The target was a PWI domain-containing protein from sordariomyceta.

Target sequence: MASSVDAKLLKSTKFPPEFNKKVDMQKVNAEVMKKWIAGKISEILGNDDDVVIELCFNLIEGARFPDIKTMQIQLTGFLDKDTAAFCKELWSLCLSAQSNPQGVPKELLEAKKLELIQEKVCSTLTLNVLPLTVT

Starting minibinder: SREIERLLDGYEAELDRLEKAVEGMPGLEAAVAFLKRFAEQIKAEIRSLRKAPPGPESRKRLLKVAQSVKLLRLLVKVAQRKRAEFEREAANQ

Co-folded model of the target and the binder:
């Protein structure tokens, strides 16, 4: 949710032009993207603190068509100098994912193929993430 | 409704404490601004819930308020750890 402070920050921040493109999260494989988000944020922070990961999950799942510009502003306090690069890569992957019938970004398809080959005996995978929004 | 009002009073008091806990964090202005906006969003939902009729929808909204307060509390702890780290590094310079 944007405030007057958010509106000022949005006007003063230069965003990549691809942030103006829409992403339909219904066309994006949430499991694949959440795995990437968790790994990337852990790499940035140098630890396994899942609080910022959970924040990012709630921001991306808070709408069918997320506002990546607002998300970048909201994450800046926790990812600091790495926020812009993180958001640029996240959005690029989401845009790629929605162009793909599997909902998997082309950049991650090889890793997904390897995972599926390794799971040919079939194991149960359970992902339980509750969206947390106040809007 | 009296029990719900007491729960909402408690959440508002915690939100006030959390907002005060993040004031005066030099170098963390972006985090502070976000945490205050998040707290205000939760307070707005609380104000709306006080006017809502009791029922399954109201209980669901109350659960979301509780979950939001928990996330905010955890994010405040993250900000406090970052402040302590910055202060430690400044003292070593």
């Amino acid at each position: 949710m944007a405030s007057s402070v958010d509106a000022k920050l949005l006007k003063s921040t230069k965003f990549p032009p691809e942030f103006n493109k829409k992403v339909d999260m219904q066309k994006v494989n949430a499991e694949v993207m959440k795995k990437w988000i968790a790994g990337k944020i852990s790499e940035i922070l140098g630890n396994d603190d899942d609080v910022v990961i959970e924040l990012c999950f709630n921001l991306i799942e808070g709408a069918r068509f997320p506002d990546i510009k607002t998300m970048q502003i909201q994450l800046t306090g926790f990812l600091d100098k790495d926020t812009a690069a993180f958001c640029k890569e996240l959005w690029s992957l989401c845009l790629s994912a929605q162009s793909n019938p599997q909902g998997v970004p082309k950049e991650l398809l090889e890793a997904k193929k390897l995972e599926l080959i390794q799971e040919k005996v079939c194991s149960t995978l359970t992902l339980n993430v509750l969206p947390l929004t106040v809007t | 409704s009296r029990e719900i009002e007491r729960l909402l009073d408690g959440y508002e008091a915690e939100l006030d404490r959390l907002e005060k806990a993040v004031e005066g964090m030099p170098g963390l202005e972006a985090a502070v601004a976000f945490l205050k906006r998040f707290a205000e969003q939760i307070k707005a939902e609380i104000r709306s819930l006080r006017k809502a009729p009791p029922g399954p929808e109201s209980r669901k909204r109350l659960l979301k308020v509780a979950q939001s307060v928990k996330l905010l509390r955890l994010l405040v702890k993250v900000a406090q750890r970052k402040r302590a780290e910055f202060e430690r590094e400044a003292a070593n310079q």

Every structure and binding outcome described here came from computation rather than experiment.

The first round made the edit R37Q in the binder's second helix, where Arg37 had rested against target Ser3 and formed a salt bridge with Asp6. The variant was expected to bind far more tightly than the start, and it became the working design. Gln37 lay against target Ala2, while binder Leu71 gained contact with target Asn58. A shorter, neutral side chain may have fitted the target's N-terminus better.

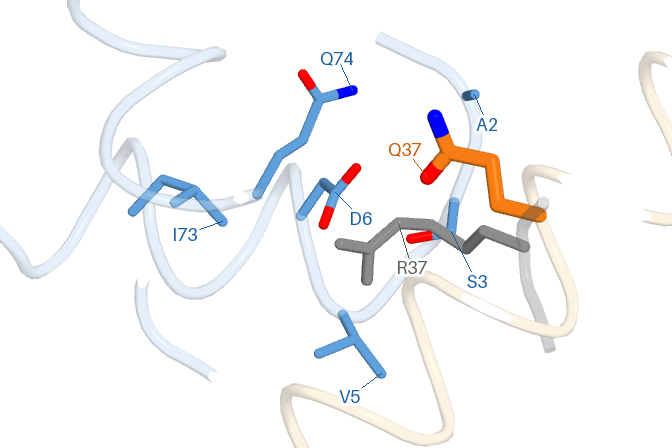
R37Q, with the old side chain gray, the new one orange, and target residues including Ala2, Ser3 and Asp6 blue. Only one of the repeated predictions is pictured each time, with dashes for its possible hydrogen bonds; the discussion ignores those that don't recur across predictions.

Next came V78I and K82T in the third helix. Binder Val78 had touched target Val51 and Phe78, and binder Lys82 had paired with target Asp80. So edited, the binder was predicted to bind far less readily and was set aside. It could not be placed reliably on the target, so no contacts explained the loss.

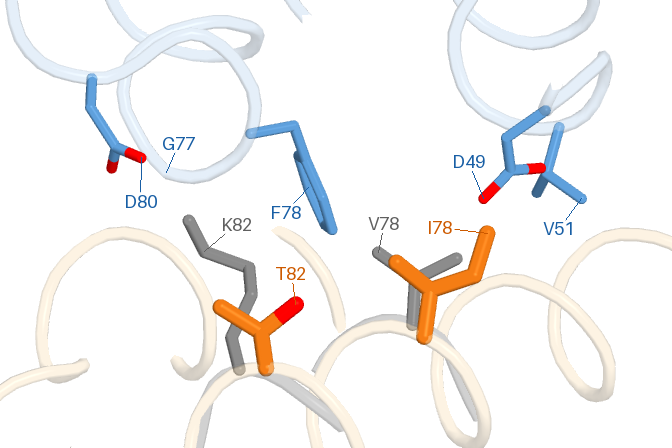
V78I and K82T overlaid on the earlier pose, near target Val51, Phe78 and Asp80.

Round three combined A33R and L74R, replacing residues that had touched target Val5 and Val51, respectively. The binder bearing both engaged the target more tightly in the model, and both were kept. The arginines preserved those contacts and added salt bridges, Arg33 to target Asp6 and Arg74 to target Asp50 and Glu54. Binder Gln37 also gained a hydrogen bond to Asp6. Matching the target's negative charge plausibly helped, though neither edit could be credited alone.

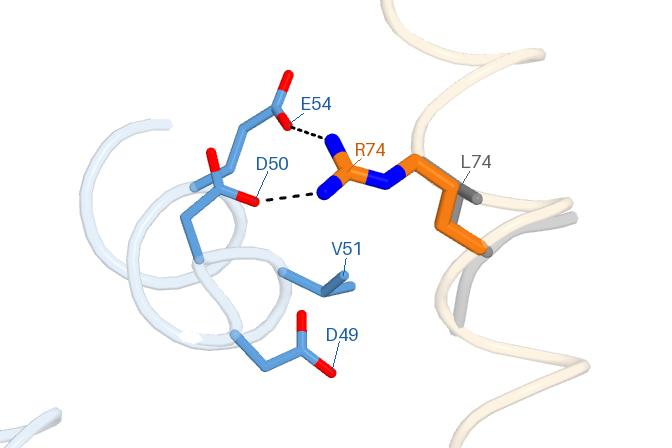
L74R beside target Asp50, Val51 and Glu54.

Round four tried G27A and L75I. The binder's loop residue Gly27 had grazed target Gly77 and Asp80, while its Leu75 had nestled against target Val51, Leu55 and Phe78. Per the model, the pair probably impaired recognition severely, and it was dropped. Ala27 remained peripheral and Ile75 kept the same partners, but binder Ala31 and Leu35 lost contact with target Gly77 and Phe78, respectively. Isoleucine's branching near the backbone may have shifted the packing.

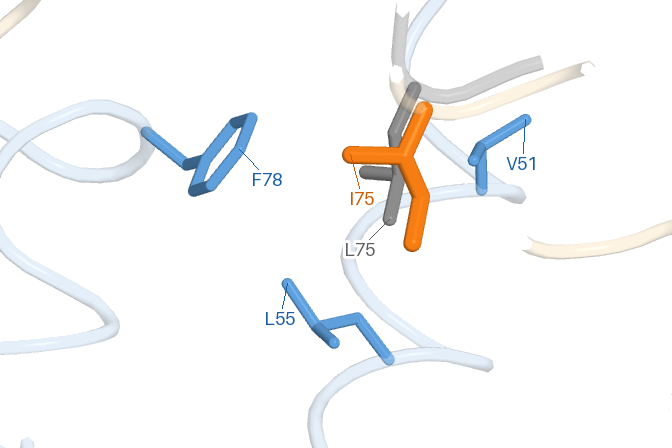
L75I among target Val51, Leu55 and Phe78.

K82F then replaced a binder lysine that had hydrogen-bonded to the backbone of target Gly77 and paired with Asp80. The prediction, in short, was worse binding, so the lysine stayed. Phe82 leaned on target Phe78, but that nonpolar contact apparently did not repay the lost polar ones.

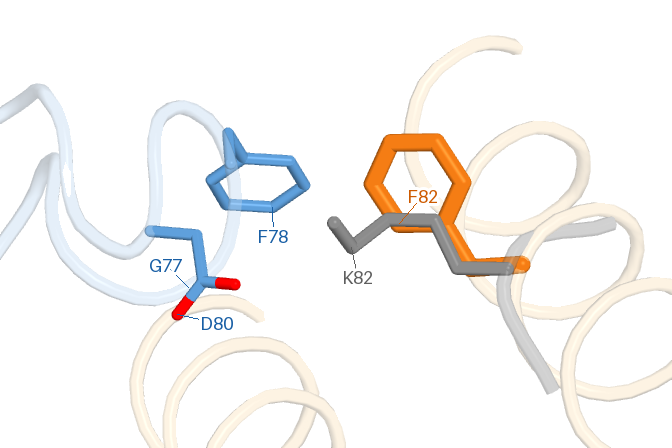
K82F near target Gly77, Phe78 and Asp80.

Round six paired A30K with R81P. Binder Ala30 had brushed target Gly77, and binder Arg81 had formed a salt bridge with target Asp49. The variant was expected to bind far more weakly than the working design and was discarded. Lys30 reached target Thr76, but Pro81 held no lasting contact, and binder Val78 lost target Phe78. Besides removing the salt bridge, proline may have distorted the third helix.

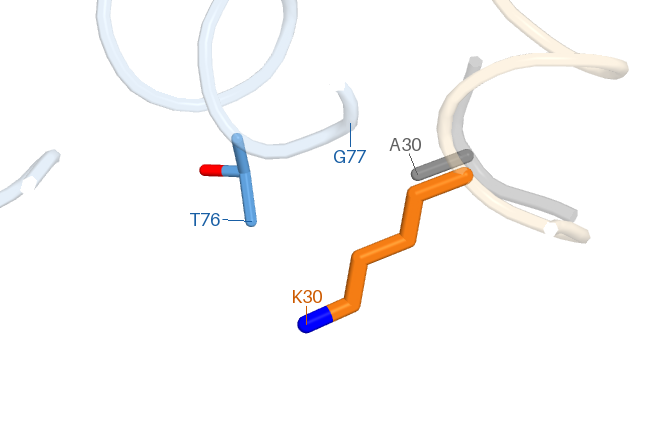
A30K beside target Thr76 and Gly77.

F34D and L75G followed. Binder Phe34 had lain against target Leu55, Leu59, Gln74 and Phe78, and binder Leu75 against target Val51, Leu55 and Phe78. With these edits, the modelled binder bound far less readily, and neither was kept. It adopted a different pose, with Asp34 pairing with target Lys120 and Gly75 skimming target Leu125. Removing two large nonpolar side chains likely left too little to hold the original site.

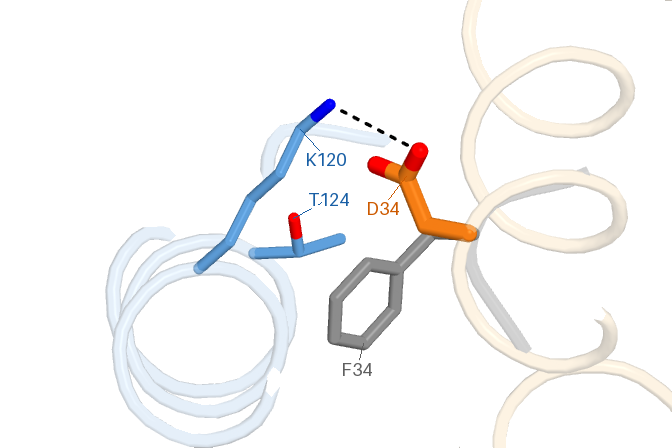
F34D near target Lys120 and Thr124, with the old binder overlaid on the new pose.

Round eight introduced S68N and V78Y in the third helix. Ser68 had only just reached target Asn58, while Val78 had touched target Val51 and Phe78. The binder bearing the pair was predicted to engage more tightly and became the working design. Asn68 hydrogen-bonded to Asn58, and Tyr78 added target Val52 to valine's contacts. Together, these gains seemingly outweighed the loss of the salt bridge between binder Lys82 and target Asp80.

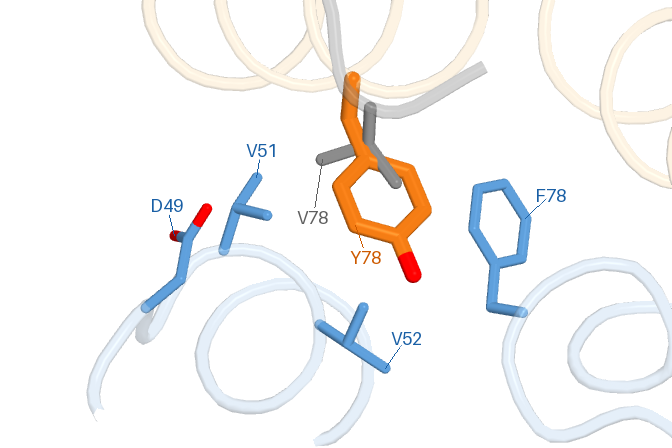
V78Y among target Asp49, Val51, Val52 and Phe78.

Round nine applied F34N and L75F to the two binder residues that shared target Leu55 and Phe78. According to the model, recognition probably suffered greatly, and the working design stood. No dependable pose emerged. A small polar residue at 34, a bulky ring at 75, or both may have spoiled the hydrophobic fit.

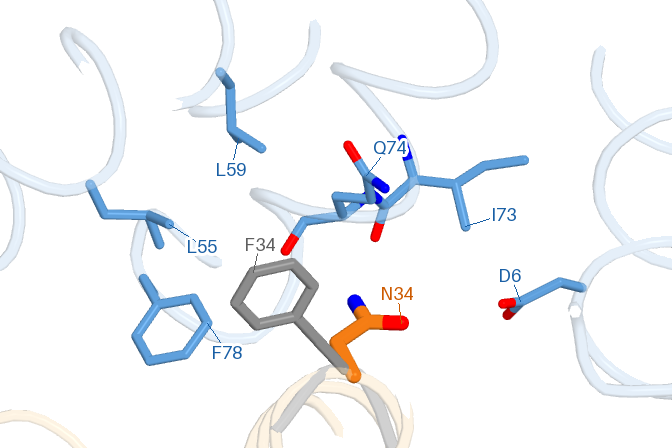
F34N overlaid on the earlier pose, near target Leu55, Leu59, Gln74 and Phe78.

Next, F34Y added a hydroxyl to the ring facing that same patch, while L71K replaced a binder leucine resting on target Glu54 and Asn58. The short forecast was much worse binding, and both edits were rejected. With no trustworthy pose, the cost of burying polar groups was only a possible explanation.

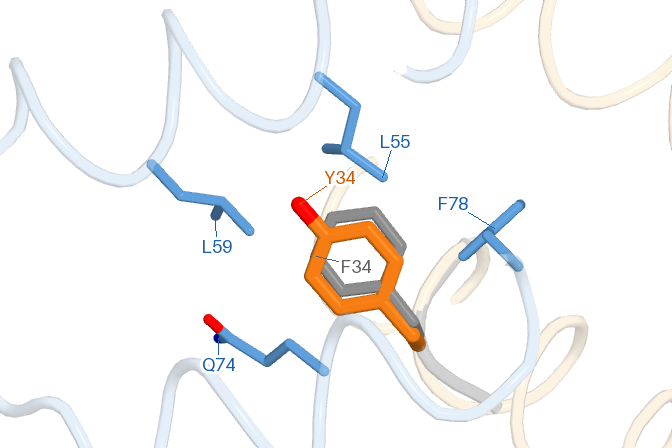
F34Y overlaid on the earlier pose, near target Leu55, Leu59, Gln74 and Phe78.

Round eleven tested F38L and R74V. Binder Phe38 had grazed target Asn58, while binder Arg74 had paired with target Asp50 and Glu54 and touched Val51. One would have expected this variant to bind far more weakly, and it was not retained. Its placement was uncertain, leaving the cause unresolved, although Phe38 may have supported the binder's own fold.

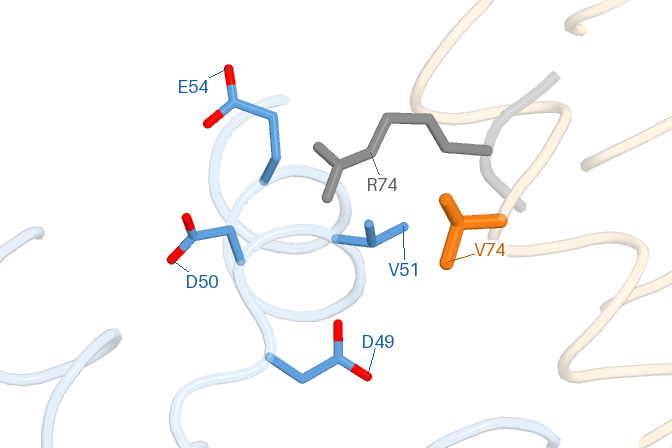
R74V near target Asp50, Val51 and Glu54.

R33E and F34H changed neighbors in the second helix. Arg33 had touched target Val5 and paired with Asp6, and Phe34 had covered target Leu55, Leu59, Gln74 and Phe78. The binder now bound far less readily in the prediction, so both edits were dropped. Glu33 hydrogen-bonded to target Ser3, and His34 retained only target Gln74. Charge reversal near Asp6 and lost hydrophobic coverage could each have contributed.

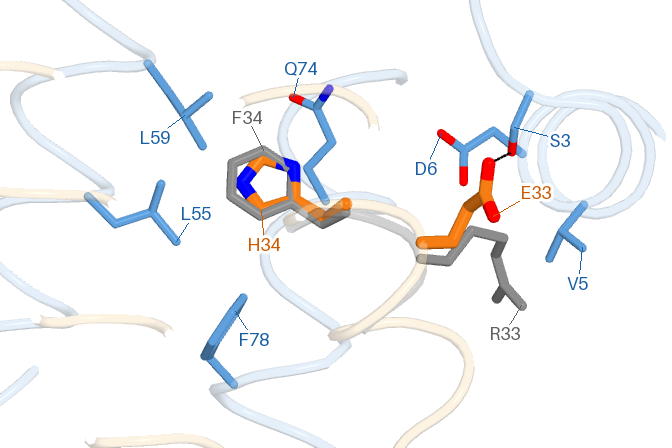
R33E and F34H with target residues including Ser3, Asp6, Leu55 and Gln74.

Round thirteen combined L71K with R74W. Binder Leu71 had touched target Glu54 and Asn58, and binder Arg74 had engaged target Asp50, Val51 and Glu54. The binder bearing these edits was computed to engage far less tightly and was set aside. No reliable contacts could be read. Both variants containing L71K fared poorly, which cast suspicion on that lysine without isolating it.

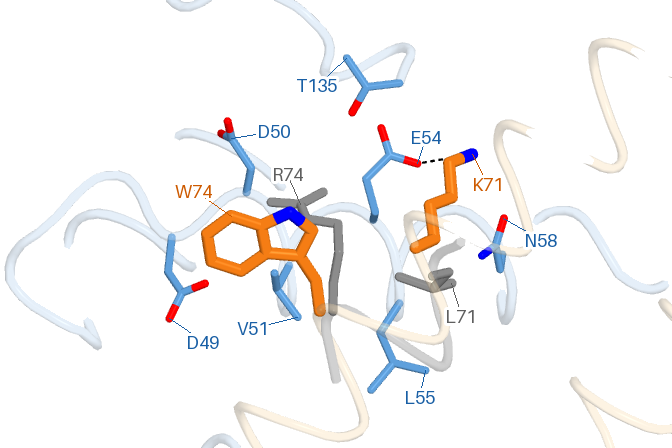
L71K and R74W near target Asp50, Val51, Glu54 and Asn58.

Round fourteen made A31M and F86A. Binder Ala31 had sat against target Gly77 and Phe78, whereas Phe86, in the third helix, had no persistent target contact. Per the model, the pair probably enhanced recognition, and it was carried forward. Met31 kept alanine's partners, and Ala86 stayed uninvolved. Binder Leu71 and Tyr78 gained target Leu55 and Asp49, respectively, while binder Phe34 and Leu35 lost target Leu59 and Phe78. The interface may have settled into a better fit through either edit.

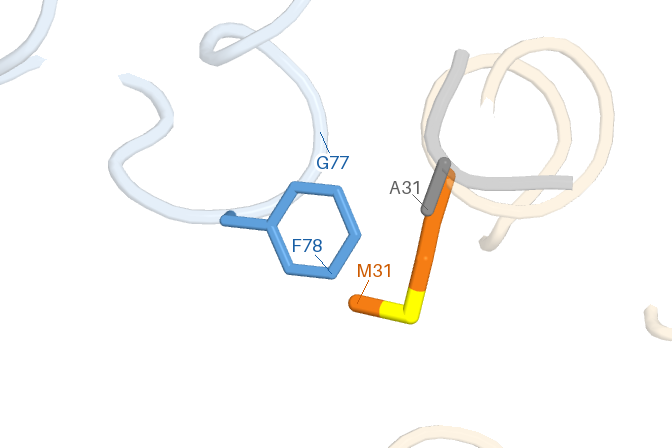
A31M against target Gly77 and Phe78.

R74M alone then replaced the binder arginine that had bridged target Asp50 and Glu54 and touched Val51. In brief, predicted binding was about the same, and the working design kept Arg74. Met74 held only the Val51 contact, suggesting that a long side chain's packing could stand in for the salt bridges.

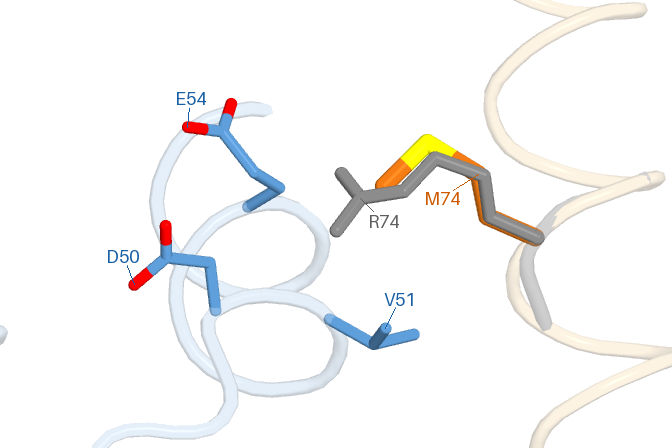
R74M beside target Asp50, Val51 and Glu54.

Round sixteen tried M31Y and Q37T. Binder Met31 had touched target Gly77 and Phe78, and binder Gln37 had hydrogen-bonded to target Ser3 and Asp6. Far weaker binding was expected of this variant, and it was discarded. Tyr31 kept the same partners, but Thr37 merely brushed target Met1. Threonine was perhaps too short for the hydrogen bonds, though tyrosine's bulk could also have mattered.

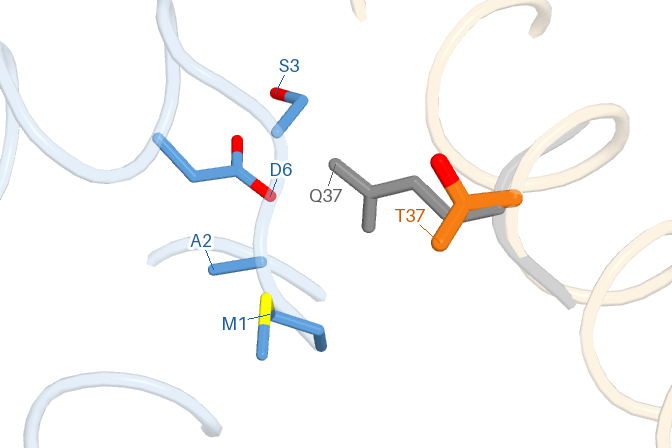
Q37T near target Met1, Ala2, Ser3 and Asp6.

R33P replaced the binder arginine that had rested on target Ser3 and Val5 and paired with Asp6. Carrying it, the binder was predicted to bind less readily, so Arg33 stayed. Pro33 touched only Val5, binder Gln37 lost its hydrogen bond to Asp6, and binder Tyr78 lost target Val51. The missing charge and a strained helix were both plausible causes.

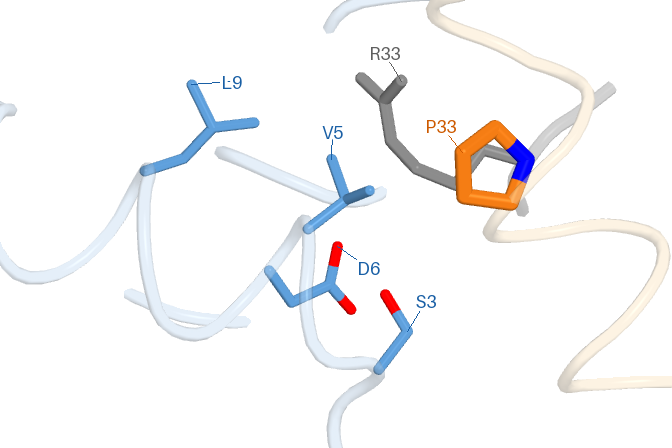
R33P beside target Ser3, Val5, Asp6 and Leu9.

The best design overall was the working design from round fourteen. It carried A31M, A33R, R37Q, S68N, L74R, V78Y and F86A, and was predicted to bind far better than the start, with a confidently modelled interface.

Final sequence: SREIERLLDGYEAELDRLEKAVEGMPGLEAMVRFLKQFAEQIKAEIRSLRKAPPGPESRKRLLKVAQNVKLLRRLVKYAQRKRAEAEREAANQ

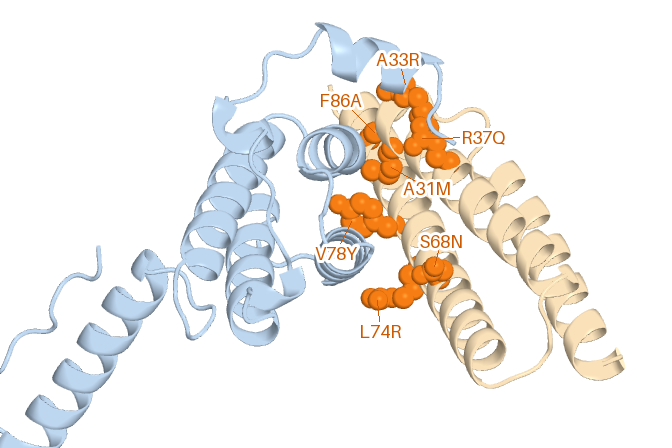
The final complex, with the target pale blue, the binder pale orange, and side chains differing from the start as orange spheres.

The predictions favored a binder that covered the target's hydrophobic Val51, Leu55 and Phe78 with nonpolar or aromatic side chains, here Met31, Phe34, Leu71, Leu75 and Tyr78. Around that center, they favored polar partners: binder Arg33 and Gln37 for target Asp6, binder Asn68 for target Asn58, and binder Arg81 for target Asp49. Binder position 74 accepted either arginine or methionine against target Val51, while position 82 did better with lysine than phenylalanine.

They disfavored proline in the binder's contacting helices, along with variants that made positions 34 or 71 more polar, reshaped Leu75, reversed the charge at 33 or shortened Gln37. Most of those cautions came from paired edits, so they applied more firmly to the combinations than to any single residue.